Designing a nanobody against a tail component

Target, the tail component: MDLVEQVYEALAKDTKLTELLADGKEGIRADLTSYSGRYPVLCYQVISDVPHLFGDDLELARRVTVQISVLTRNGSDAEIVVRVQKIMNSLGWTRESTNRIMDGKIRVTVIRFIVAEVEYE

Starting nanobody, numbered sequentially along its chain: QVQLQESGGGLVQAGGSLRLSCTYSGQGFRNYIMGWFRQAPGKERETVATIFGNPSSTQYADAVKGRFTISRDNAKDTVYLEMNSLKPEDTAVYYCASYSVLSRSPTPDNWGQGTQVTVSS

All structures and outcomes here come from a model's predictions, and none from experiment.

Problem. The starting binder cannot be placed reliably on the target, so Ser103 in its CDR3 has no assignable contacts. Is the S103F design predicted to bind more tightly?

Solution. No, predicted binding is weaker. The placement stays uncertain, so contacts cannot explain why, and Ser103 is kept.

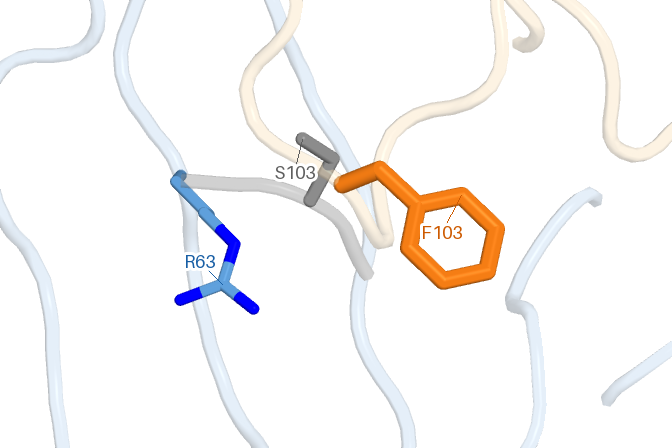
S103F near target Arg63, with the old side chain gray, the new one orange and the target blue. These views use one predicted model apiece and draw its polar contacts as dashes; the description keeps to bonds found in a majority of the models.

Problem. Binder Ser57, in CDR2, likewise has no assignable partners. Should S57M bind worse than the starting design?

Solution. Yes, it is expected to bind worse. Again there is no trustworthy arrangement to interpret, and Ser57 stays.

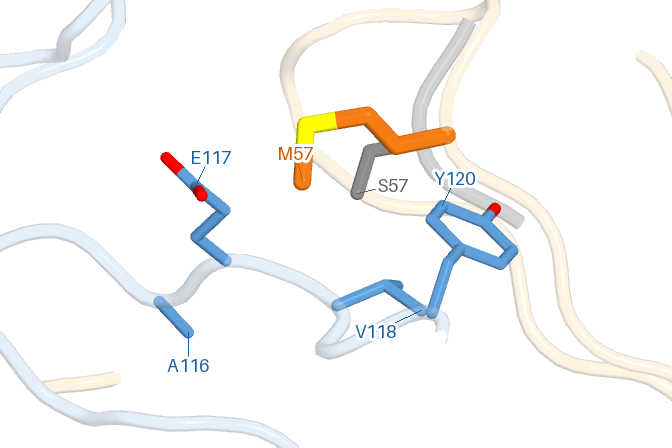
S57M with target Ala116, Glu117, Val118 and Tyr120.

Problem. The contacts of binder Gly53, also in CDR2, are equally uncertain. Does G53S disrupt association with the target?

Solution. No, modelled association improves, and the binder now has a credible pose. Ser53 rests against target Gly92 and hydrogen bonds to its backbone. This anchor, perhaps with the loss of glycine's flexibility, may settle the loop. G53S is carried forward.

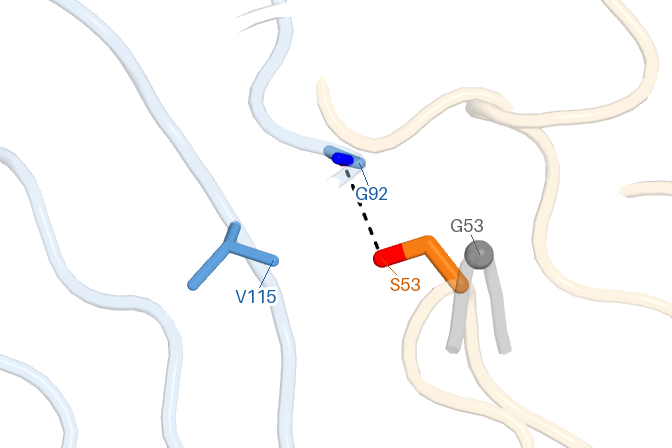
G53S with target Gly92 and Val115.

Problem. Binder Tyr99, in CDR3, lies against target Phe54 and hydrogen bonds to the Gly55 backbone. Does Y99F bind more tightly than the best design so far?

Solution. Yes, tighter binding is predicted. Phe99 gives up the hydrogen bond but contacts both Phe54 and Gly55, while binder Thr50 gains contact with target Leu58. The ring apparently fits better without a hydroxyl to accommodate. Y99F is kept.

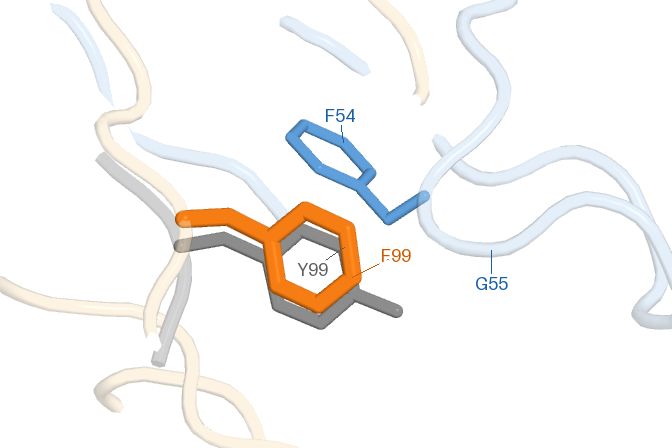
Y99F with target Phe54 and Gly55.

Problem. Binder Ile33, in CDR1, also touches target Phe54. Should I33V bind worse than the best design so far?

Solution. No, it is expected to bind better, and is adopted. Val33 still touches Phe54. Binder Ser57 switches its hydrogen bond from the target's Val118 backbone to Glu117, and the backbones of binder Leu102 and Ser105 bond to target Arg63 and His52. Binder Gln59 loses its packing against target Leu58 and Val118. The smaller side chain may let the loops seat differently.

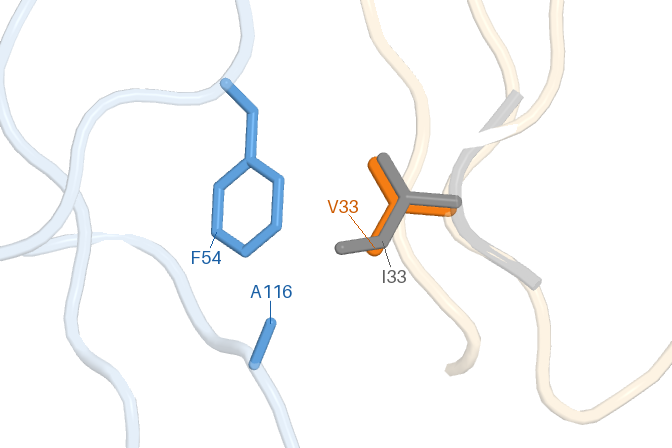
I33V with target Phe54 and Ala116.

Problem. Binder Arg104, in CDR3, sits near the similarly charged target Arg63. Does R104D disrupt association?

Solution. No, computed association is about the same. Asp104 forms a salt bridge with Arg63, but the cost of stripping water from the charges may offset the attraction. Arg104 stays.

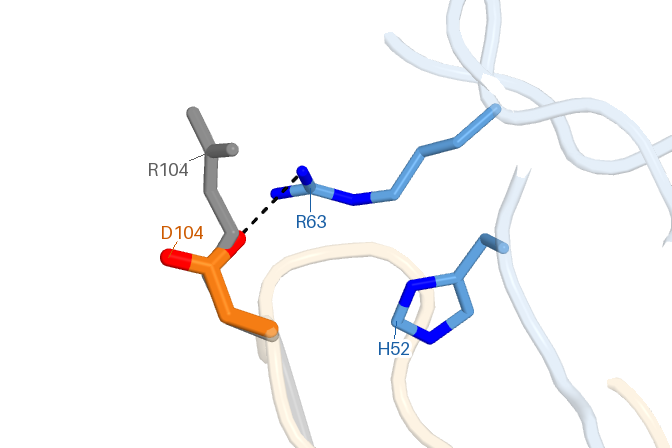
R104D with target His52 and Arg63.

Problem. Binder Asn31, in CDR1, touches target Gly92 and hydrogen bonds to Asn89 and the Trp93 backbone. Does N31A bind more tightly than the best design so far?

Solution. No, predicted binding is essentially unchanged. Ala31 only grazes target Gly92 and Thr94, which suggests the lost bonds are worth little more than bonds to water. Asn31 stays.

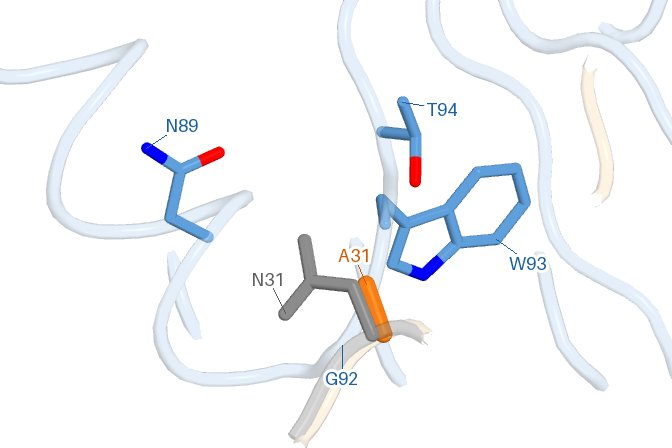
N31A with target Asn89, Gly92, Trp93 and Thr94.

Problem. Binder Arg30, in CDR1, hydrogen bonds to the backbone of target Ser90. Should R30I bind worse than the best design so far?

Solution. No, the prediction improves, and R30I is kept. Ile30 settles against target Gly92, while binder Asn31 trades packing on that glycine for a bond to its backbone. Binder Thr47 loses contact with target Gly55, and binder Leu102 its backbone bond to Arg63. A compact nonpolar group probably suits the flat glycine surface better than a long, flexible charged one.

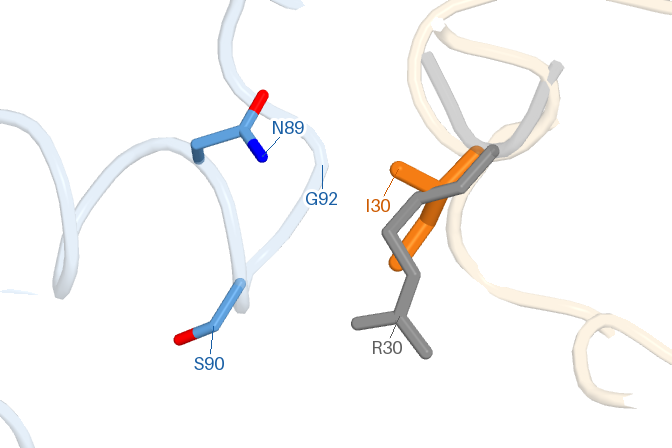
R30I with target Asn89, Ser90 and Gly92.

Problem. Binder Asn54, in CDR2, only brushes target Glu117. Does N54I disrupt association?

Solution. Yes, modelled association is much weaker. Ile54 reaches target Leu91, but binder Ile30 loses its packing on Gly92, Asn31 its bond to Gly92, and Ser57 its bond to Glu117. Asparagine may support a turn that branched isoleucine distorts. Asn54 stays.

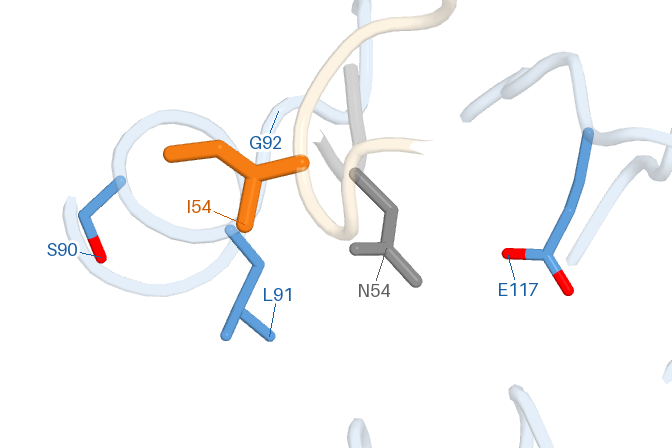
N54I with target Ser90, Leu91, Gly92 and Glu117.

Problem. Binder Leu102, in CDR3, lies across target Thr94 and Glu96. Does L102T bind more tightly than the best design so far?

Solution. No, predicted binding is far weaker. Thr102 makes only glancing contact with target Arg63, Thr94 and Ile114. Binder Val101 loses its backbone bond to Arg63, and Thr47 its bonds to target Asp57. New contacts from binder Gln59 to Val118 and the Ser103 backbone to Arg63 do not compensate. Threonine is probably too short and polar to cover this strand, so Leu102 stays.

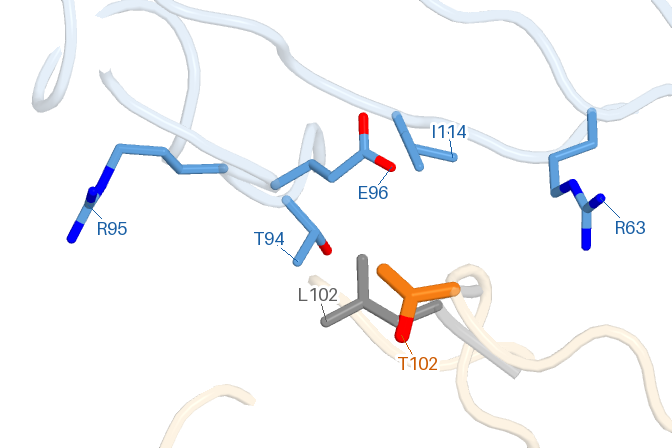
L102T with target Arg63, Thr94, Arg95, Glu96 and Ile114.

Problem. Binder Phe99 covers target Phe54 and Gly55. Should F99V bind worse than the best design so far?

Solution. Yes, it is expected to bind far worse. Val99 touches Phe54 but no longer Gly55. Nonpolar character alone seems insufficient without the ring's breadth, and Phe99 is retained.

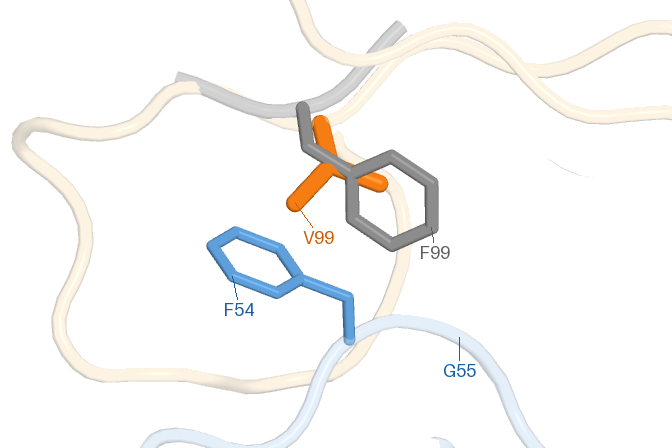
F99V with target Phe54 and Gly55.

Problem. Binder Val33 rests against target Phe54. Does V33I disrupt association now that position 30 is isoleucine?

Solution. Yes, computed association weakens. Ile33 still meets Phe54, binder Gln59 regains its packing on target Leu58 and Val118, and Thr47 regains Gly55. However, binder Ser57 loses its bond to Glu117. The extra carbon seems to favor a poorer seating in both backgrounds, so Val33 stays.

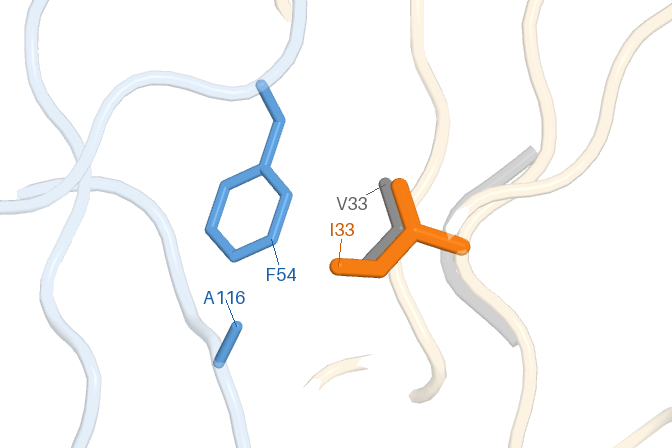
V33I with target Phe54 and Ala116.

Problem. Binder Val101, in CDR3, nestles against target Thr94, Ile114 and Ala116, with its backbone bonded to Arg63. Does V101L bind more tightly than the best design so far?

Solution. No, predicted binding is weaker. Leu101 keeps Ile114, Ala116 and the backbone bond, but exchanges Thr94 for Phe54 and Val115. Binder Asn31 also loses its bond to Gly92. The longer side chain may nudge the neighboring loop out of place. Val101 stays.

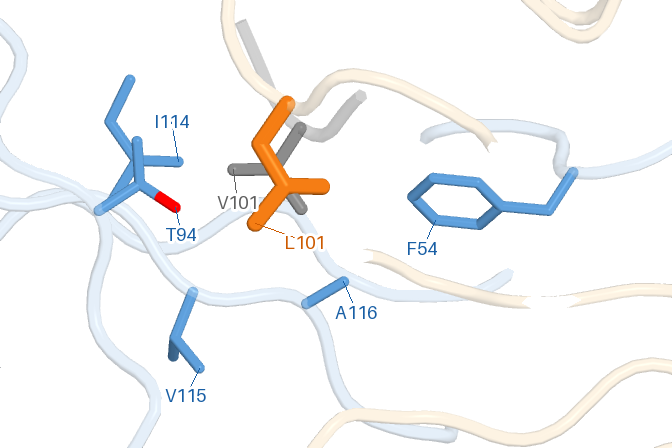
V101L with target Phe54, Thr94, Ile114, Val115 and Ala116.

Problem. Consider again binder Val33 and its partner, target Phe54. Should V33F bind worse than the best design so far?

Solution. Yes, it is expected to bind far worse, and the binder can no longer be placed reliably. No contacts can be read, but crowding would fit the trend from valine through isoleucine to phenylalanine. Val33 remains.

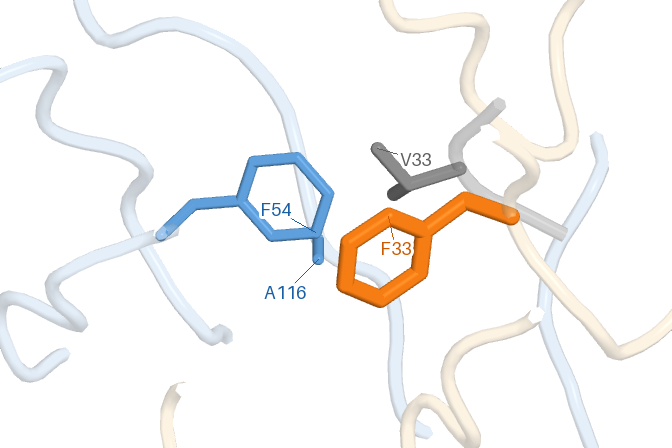
V33F with target Phe54 and Ala116.

Problem. Binder Thr58, in CDR2, makes only faint contact with target Val118. Does T58A disrupt association?

Solution. Yes, modelled association is weaker. Ala58 grazes Val118 just as lightly. Binder Thr47 gains contact with target Gly55 and Pro55 with Glu117, but Ser53 loses its bond to Gly92. Threonine may help hold CDR2 in shape, and it is kept.

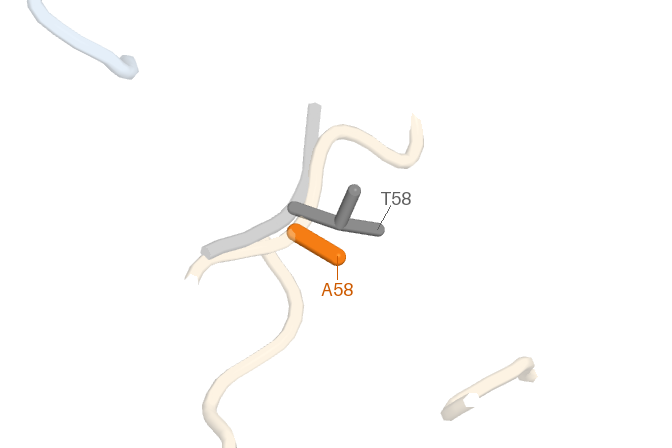
T58A, with no target residue near enough to be drawn.

The best design overall is R30I+I33V+G53S+Y99F, with a confidently modelled interface and far better predicted binding than the start.

Its sequence: QVQLQESGGGLVQAGGSLRLSCTYSGQGFINYVMGWFRQAPGKERETVATIFSNPSSTQYADAVKGRFTISRDNAKDTVYLEMNSLKPEDTAVYYCASFSVLSRSPTPDNWGQGTQVTVSS

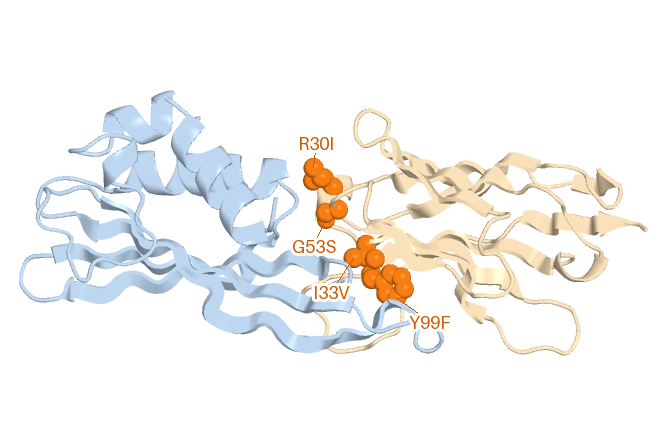
The final complex, with the target pale blue, the binder pale orange and the mutated side chains as orange spheres.

The predictions favor a closely fitted nonpolar center. Around target Phe54, that means a phenylalanine at binder position 99 and a small valine at 33, alongside the untested Phe52. Over target Thr94, Glu96, Ile114 and Ala116, they favor valine at 101 and leucine at 102. At target Gly92, they favor isoleucine at 30 and a hydrogen-bonding serine at 53. Binder Asn54 and Thr58 are worth preserving despite their light contact, as is Ser57, which bonds to target Glu117.

The changes the predictions disfavor are added bulk at 33 or 101, smaller side chains at 99 or 102, and isoleucine at 54. Neither the salt bridge available at 104 nor the side-chain hydrogen bonds at 31 make much computed difference, so fit and loop shape appear to matter more on this surface than adding polar contacts.